The target was the BTB domain of human Kelch-like protein 13.

Target sequence: CDVTLMPGDTDDAFPVHRVMMASASDYFKAMFTGGMKEQDLMCIKLHGVSKVGLRKIIDFIYTAKLSLNM

Starting antibody, with heavy (HC) and light (LC) chains each numbered sequentially: VH: EVQLVQSGAEVKKPGESLKISCQAFGYTFDLAFYEWIRQMPGQGLEWIGLIFPGLSKTNYNENFKGQATLSADKSSSTAYLQWSSLKASDTAMYFCARLGFDFETLEPRQYWGQGTMVTVSS VL: DVVMTQTPLSLPVTPGEPASISCTSGQSLLYSGRFNQLHWYLQKPGQSPKLLIYKASNRFSGVPDRFSGSGSGTDFTLKISRVEAEDVGVYFCSQRLQNPYTFGQGTKLEIK

In silico complex, binder last:
């Protein structure tokens, strides 16, 4: 793990791999790449994101669930 | 439903500067990236860059160094593209696009504005 | 810049018949052995581009299941199983592997 995501509604910490998140999501890819200063962040607070929502995202990405169709 | 509204068409002369706006609705402004893409007449699309207002993060197409500046005003939920010293070859439709993520349904949230036509002629 | 090449550039199709568009990148778009950083957009006449397929094969919300994407690495295909009149427009493939993000030249689909 090389970055920690935190939900906006709790102080829970979700350690993740930048590469795993970025590979599955353009959103996280944009967040973790480009801009030299952004690459130094070790912990990112996701204001407006719930603990439940963040857990679901991480579970989907690490199990490759993002390939599901409509 | 309309989620991004861009400023109106502009007619410019070479050497003038451009500032166009993109006002956002329907998604938390600070949780999305705002991208700018242009489409030149009879040509494809060129990515200009993106801004994340939540962290004041910008990332620019290296081919446009010194020409494009991206900014955002959180209080009005508006992203801006500034382009310095316009040339006739900068004549294009300029789009803003929102790159977001639906943290509950786990789907990408993407939306393109209507475009701003910029004509640069001598 | 990663060059994205589409074929064909013009695609006249009879309604009800299948259509296929090819996109080739100048380098592999497979990121970390997991997902291809390749997307498809449709720009209908007089409209802005809209996301159609993301990560090579995933349909965006609201996209009909007659659209499908496939491929990996450098070669990708968008297929429409039965073309309808509303499918008219210009289709673009795009890579988001690296800065600058780049697009193919576009494929204009028309009803003949």
């Amino acid at each position: 793990c090389d970055v920690t995501l935190m939900p906006g509604d709790t102080d829970d910490a979700f350690p993740v791999h930048r590469v795993m998140m970025a590979s599955a999501s353009d959103y996280f890819k944009a967040m973790f790449t480009g801009g030299m200063k952004e690459q130094d962040l070790m912990c990112i607070k996701l204001h407006g994101v719930s603990k439940v929502g963040l857990r679901k995202i991480i579970d989907f990405i690490y199990t490759a669930k993002l390939s599901l169709n409509m | 439903e309309v989620q991004l509204v861009q400023s109106g068409a502009e007619v410019k002369k070479p050497g003038e500067s451009l500032k166009i706006s993109c006002q956002a609705f329907g998604y938390t402004f600070d949780l999305a990236f705002y991208e700018w893409i242009r489409q030149m007449p009879g040509q494809g699309l060129e990515w200009i860059g993106l801004i994340f207002p939540g962290l004041s993060k910008t990332n620019y197409n290296e081919n446009f160094k010194g020409q494009a500046t991206l900014s955002a005003d959180k209080s009005s939920s508006t992203a801006y593209l500034q382009w310095s010293s316009l040339k006739a070859s900068d004549t294009a439709m300029y789009f803003c696009a929102r790159l977001g993520f639906d943290f509950e349904t786990l789907e990408p949230r993407q939306y393109w504005g209507q475009g701003t036509m910029v004509t640069v002629s001598s | 810049d990663v060059v994205m090449t589409q074929t064909p550039l013009s695609l006249p199709v009879t309604p009800g018949e299948p259509a296929s568009i090819s996109c080739t990148s100048g380098q592999s778009l497979l990121y970390s052995g997991r997902f291809n950083q390749l997307h498809w957009y449709l720009q209908k006449p007089g409209q802005s581009p809209k996301l159609l397929i993301y990560k090579a094969s995933n349909r965006f919300s609201g996209v009909p299941d007659r659209f499908s994407g496939s491929g990996s690495g450098t070669d990708f295909t968008l297929k429409i199983s039965r073309v309808e009149a509303e499918d008219v427009g210009v289709y673009f493939c795009s890579q988001r592997l690296q800065n600058p993000y780049t697009f193919g030249q576009g494929t204009k689909l028309e009803i003949k």

All structures and binding effects described here came from calculation rather than experiment.

The first design combined LC Y31L/R34N/R59F/R96K. In CDR-L1, LC Y31 had lain against target V19, A22, S23 and K29, and LC R34 had hydrogen-bonded to target S23 and the backbone of M20 and I61. The other two residues had only grazed the target. The predicted effect was negative, and no reliable binding pose emerged. Shortening both CDR-L1 side chains may have removed their hold on the helical surface.

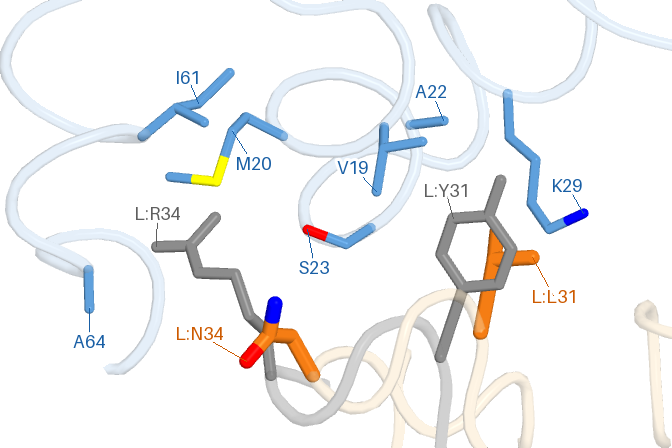
LC Y31L/R34N overlaid on the starting pose near target M20, S23 and K29, with old side chains gray, new ones orange and target residues blue. Each close-up shows one of several predicted models, with close polar atoms joined by dashes; the discussion ignores those that don't recur across predictions.

HC L55V/L99I came next, with LC F35V. HC L99 had rested on target D26 and Y27, LC F35 had covered target S23 and A24, and HC L55 had been peripheral. This design had a negative predicted effect and could not be placed with confidence. Side chains that branch near the backbone perhaps lacked the reach or shape for these surfaces.

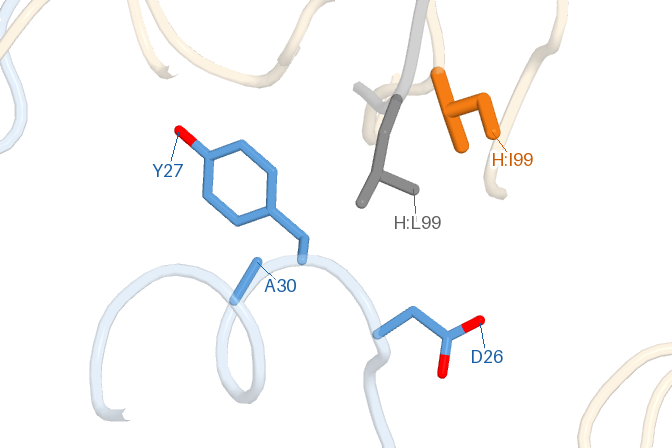
HC L99I overlaid on the starting pose beside target D26, Y27 and A30.

Another design joined HC L55I to LC R34E/N99R. Of the old residues, only LC R34 had made substantial contact, around target S23. The predicted effect was negative, with the pose uncertain. Glutamate cannot donate arginine's hydrogen bonds, which offers one possible explanation.

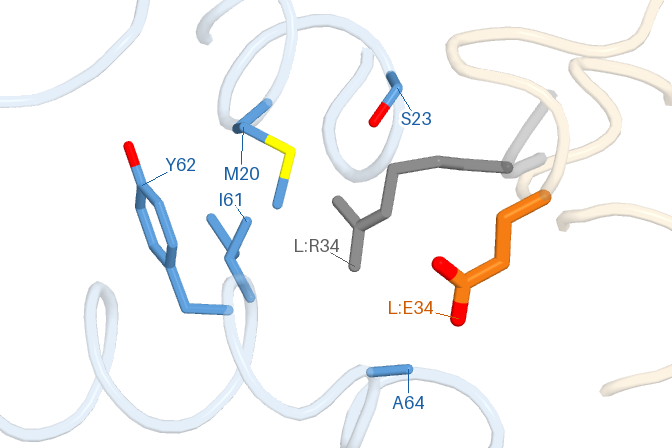
LC R34E overlaid on the starting pose near target M20, S23 and I61.

HC P108E replaced a CDR-H3 proline that had no lasting contact. Its predicted effect was positive, and the design became the template for further edits. The glutamate hydrogen-bonded to target S25 and the backbone of D26 and Y27. Backbone NH groups at the start of a helix suit a carboxylate, which probably outweighed repulsion from target D26.

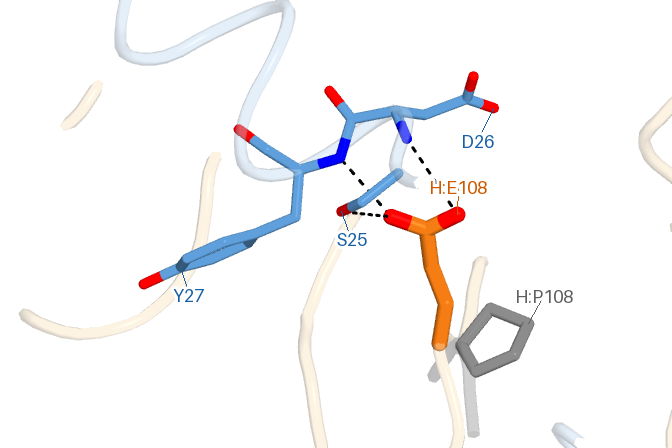
HC P108E beside target S25, D26 and Y27.

HC A32G removed a CDR-H1 methyl group that had brushed target Y27. The predicted effect was neutral, so the template stayed. Glycine made no persistent contact, suggesting that the methyl contributed little here.

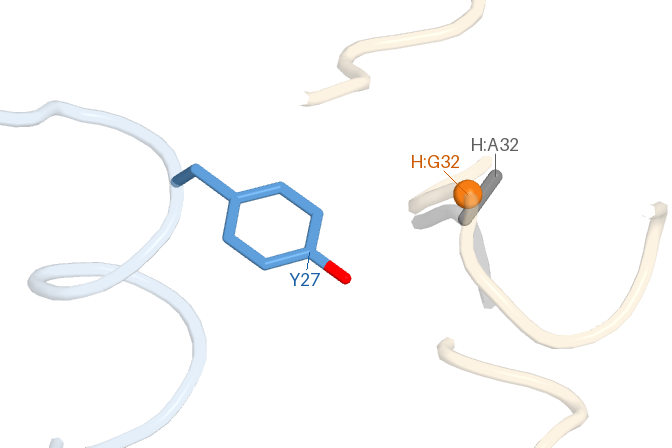
HC A32G near target Y27.

HC E107R/E108P was paired with LC F35Y. HC E107 had touched target N69 and bonded to the M70 backbone, HC E108 had bonded to target S25 through Y27, and LC F35 had covered target S23 and A24. A strongly negative predicted effect followed, without a dependable pose. Losing the HC E108 hydrogen bonds was a plausible cause.

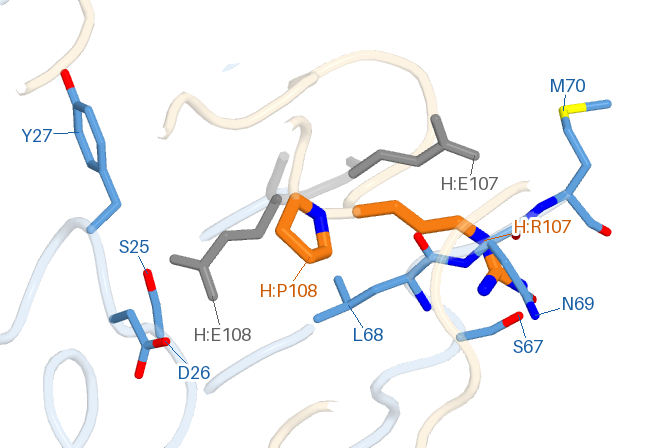
HC E107R/E108P overlaid on the template's pose near target S25, D26, Y27, N69 and M70.

LC F35Y was then tried alone, adding a hydroxyl to the ring over target S23 and A24. The predicted effect was neutral, and the edit was not kept. Tyrosine covered the same residues, so either ring apparently served.

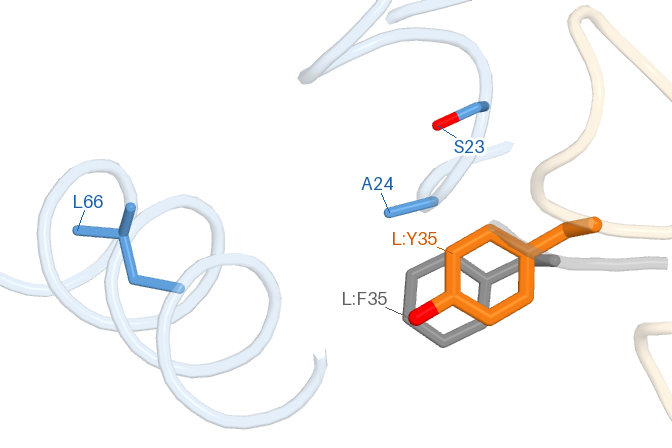
LC F35Y beside target S23, A24 and L66.

HC K57M/F101N/L106Y and LC Q37N altered four contacting residues. In CDR-H3, HC F101 had met target Y27 and I57, and HC L106 had met target K56, I57 and F60. HC K57 and LC Q37 had bonded to the backbone of target T33 and S23, respectively. The predicted effect was strongly negative, leaving no trustworthy pose. Polar asparagine probably suited the hydrophobic patch poorly, though any of the edits could have contributed.

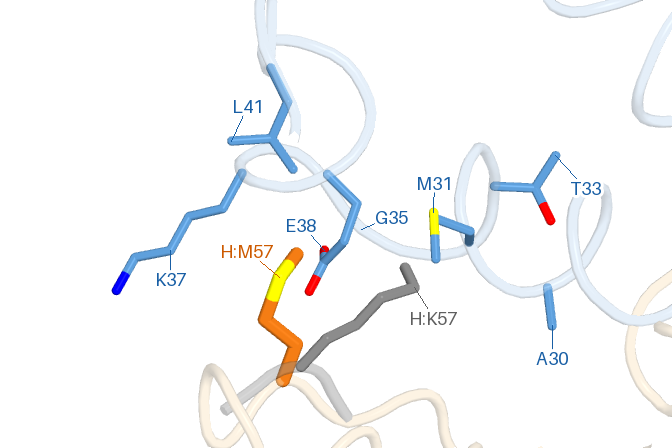
HC K57M overlaid on the template's pose near target M31, T33 and E38.

HC F29S/E107R was combined with LC S32G/F35Y. HC F29 had made no regular contact, LC S32 had skimmed target V19, HC E107 had engaged target N69 and M70, and LC F35 had lain on target S23 and A24. The predicted effect was strongly positive, and all four edits entered the template. LC Y35 now also reached target L66, while HC D30 gained target G48 and HC L31 gained target Y27 and L46. The other three new residues touched little or nothing, and LC F35Y alone had been neutral, so the gain may have come indirectly from loop shape.

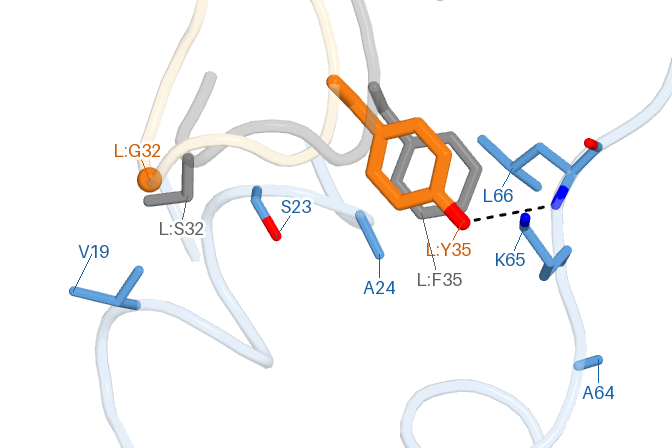
LC S32G/F35Y near target V19, S23, A24 and L66.

In HC A32G/G54A/L55I, the first two positions had lightly touched target Y27 and H47, respectively, while HC L55 had rested on target M31. Here the predicted effect was strongly negative. HC I55 kept its contact and HC A54 found none, while HC D30 lost target G48 and HC F101 lost target F28. The heavy-chain loops may have settled less favorably.

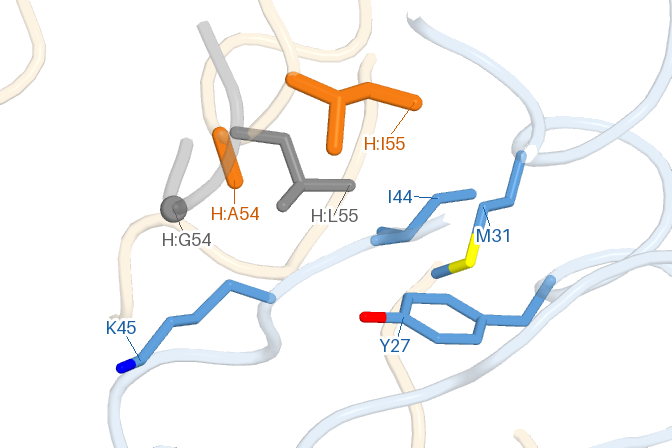
HC G54A/L55I near target Y27, M31, I44 and K45.

HC A32G/E108P accompanied LC R34E/Y101L. HC E108 had bonded to target S25 through Y27, and LC R34 to target M20 and S23, whereas the other two had made only glancing contacts. The predicted effect proved negative. Proline made no lasting contact, and LC E34 lay against target K65 instead. The loss of both sets of hydrogen bonds was a likely reason.

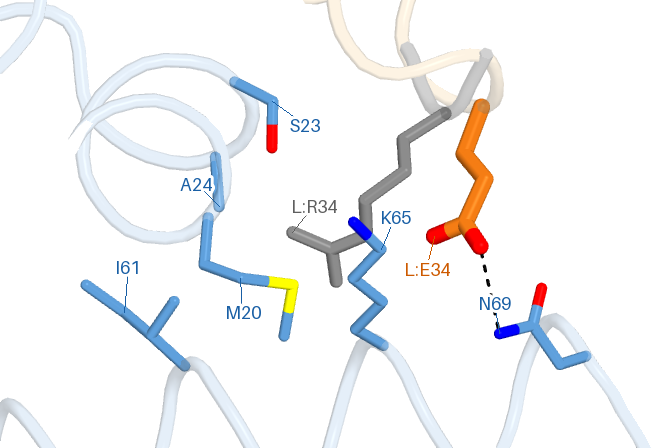
LC R34E near target M20, S23 and K65.

HC F33Q/T58K/L106A was tried with LC Y31H. HC F33 had covered target Y27 and A30, HC L106 target K56 and F60, and LC Y31 target V19, A22, S23 and K29. HC T58 had stood clear. The predicted effect was large and negative. HC Q33 bonded to the target Y27 backbone, but HC A106 scarcely reached the target and LC H31 kept only target S23. One hydrogen bond apparently could not repay so much lost packing.

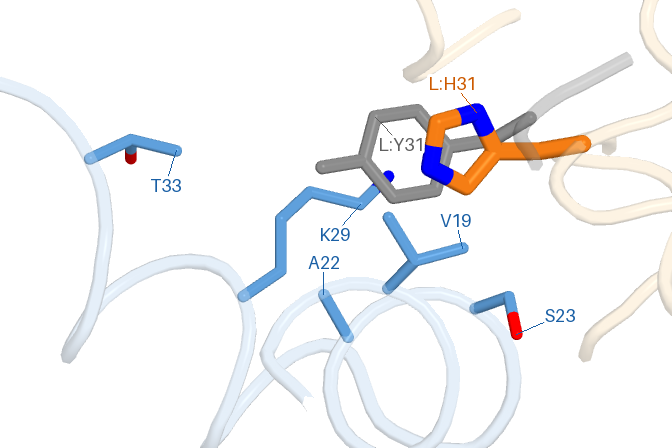
LC Y31H near target V19, A22, S23 and K29.

The next design carried HC D30L/F33G and LC Y35F/Y54R. HC D30 had touched target G48, and HC F33 target Y27 and A30. Both LC Y35 and the framework residue LC Y54 had reached target L66. These edits had a strongly negative predicted effect. Both new HC residues lost contact, and neither new LC residue packed against target L66. Removing the rings at HC 33 and LC 54 probably mattered, since LC 35 had earlier accepted either ring.

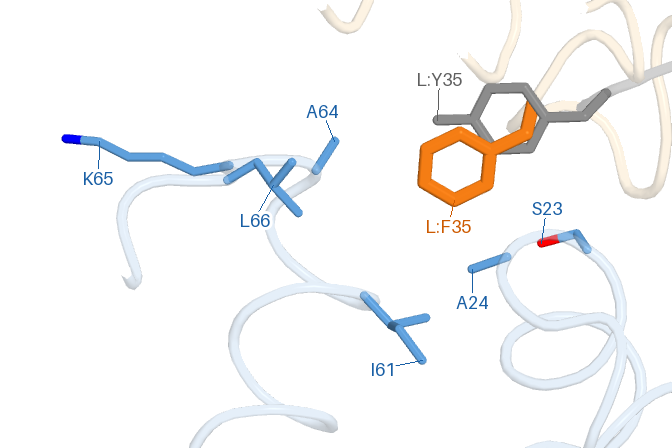
LC Y35F near target S23, A24 and L66.

HC A32G/G54A was joined by LC L97W in CDR-L3. The HC residues had grazed target Y27 and H47, and the LC L97 backbone had bonded to target K29. The predicted effect was strongly negative. That bond disappeared, neither edited HC residue held a contact, and HC L31 lost target L46. A shift of the loops was a possible cause.

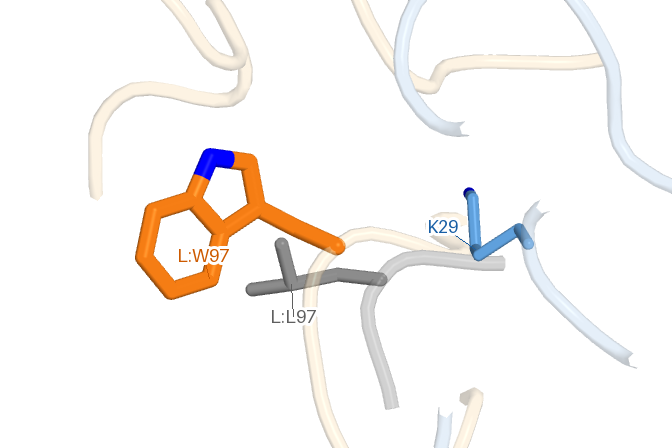
LC L97W beside target K29.

HC D30T came with LC K55Q/R96H. HC D30 had touched target G48, and LC K55 and R96 had each formed a salt bridge with target D26. The predicted effect was sharply negative, and the pose moved. HC T30 bonded to the target G48 backbone, but both salt bridges vanished. Target D26 probably needed positive partners, especially with HC E108 nearby.

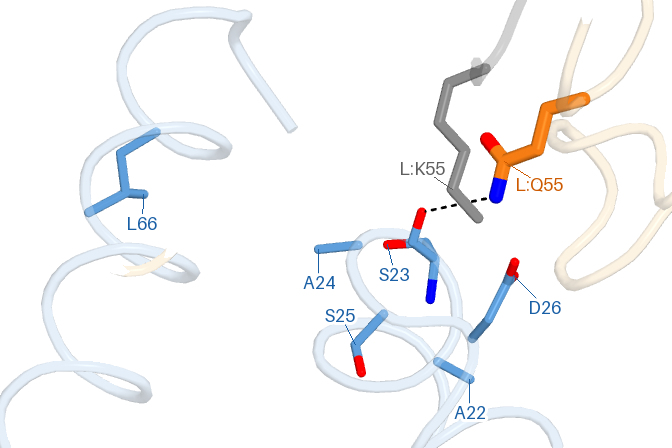
LC K55Q near target S23, A24, D26 and L66.

HC R107N/E108P was combined with LC G32E/R34G. HC E108 and LC R34 had supplied hydrogen bonds between target M20 and Y27, while the other two had been marginal. With no credible pose, the predicted effect was strongly negative. Every return to proline at HC 108 had accompanied a loss, consistent with a role for the glutamate.

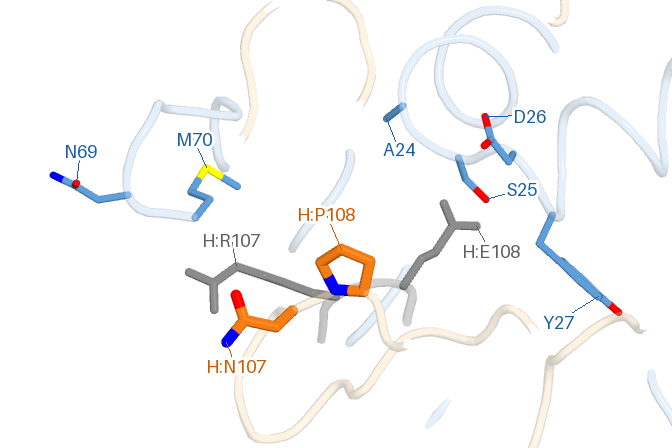
HC R107N/E108P overlaid on the template's pose near target S25, D26, Y27, N69 and M70.

HC G54A/L55I was paired with LC L97W. In CDR-H2, HC G54 had brushed target H47 and HC L55 had met target M31, while the LC L97 backbone had bonded to target K29. The predicted effect was positive, and this design became the template. HC A54 packed against L46 on a target strand and formed a backbone hydrogen bond with target H47. HC I55 spanned target M31, E38 and L46, and LC W97 kept the backbone bond. Closer CDR-H2 packing probably helped. Each edit had appeared in unfavorable designs, but the two that contained HC G54A also carried HC A32G. That glycine, though neutral on an earlier template, may have disturbed this fit.

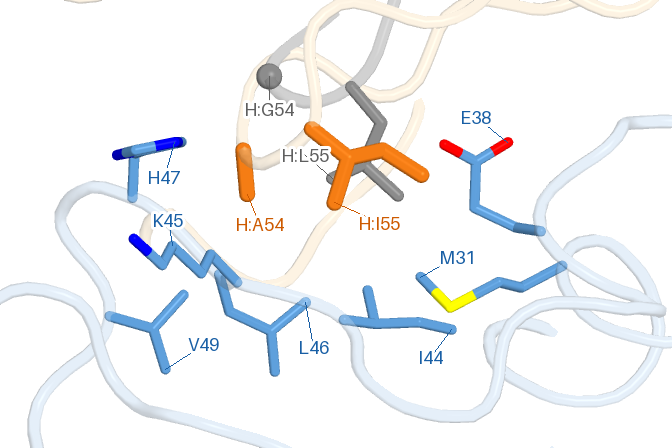
HC G54A/L55I near target M31, E38, L46 and H47.

This design was the best overall, with predicted binding far better than at the start and a confidently modelled interface. It carried HC F29S/G54A/L55I/E107R/P108E and LC S32G/F35Y/L97W.

Final sequence: VH: EVQLVQSGAEVKKPGESLKISCQAFGYTSDLAFYEWIRQMPGQGLEWIGLIFPAISKTNYNENFKGQATLSADKSSSTAYLQWSSLKASDTAMYFCARLGFDFETLRERQYWGQGTMVTVSS VL: DVVMTQTPLSLPVTPGEPASISCTSGQSLLYGGRYNQLHWYLQKPGQSPKLLIYKASNRFSGVPDRFSGSGSGTDFTLKISRVEAEDVGVYFCSQRWQNPYTFGQGTKLEIK

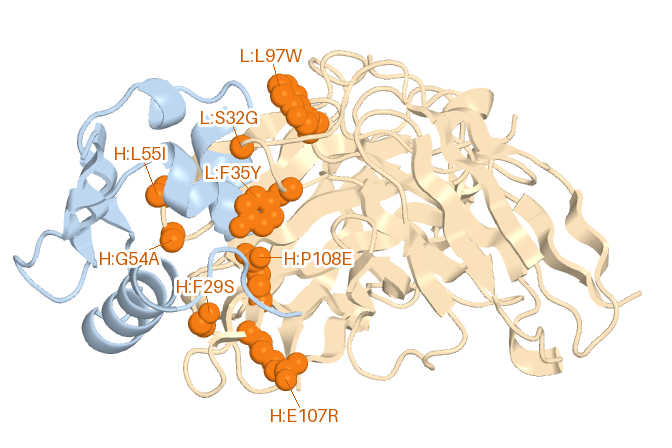
The whole final complex, with the target pale blue, the binder pale orange and the changed side chains as orange spheres.

For this target, the predictions favored aromatic and aliphatic cover over Y27, F28, A30, M31, I57 and F60, supplied by HC L31, F33, F52, L99, F101, F103 and L106. They favored glutamate at HC 108 to bond with target S25 through Y27, the only gain traced to a single edit, and positive charge near target D26, chiefly from LC K55. Around target S23, they favored tyrosine at LC 31, an aromatic ring at LC 35 and probably arginine at LC 34, although its contacts faded in the final model. Near target L46, they favored alanine and isoleucine at HC 54 and 55, with HC A32 retained and LC W97 present. The changes to avoid, judged mostly from combined edits, were shrinking the large packing residues or making them polar, removing the positive charges beside target D26, and restoring proline at HC 108.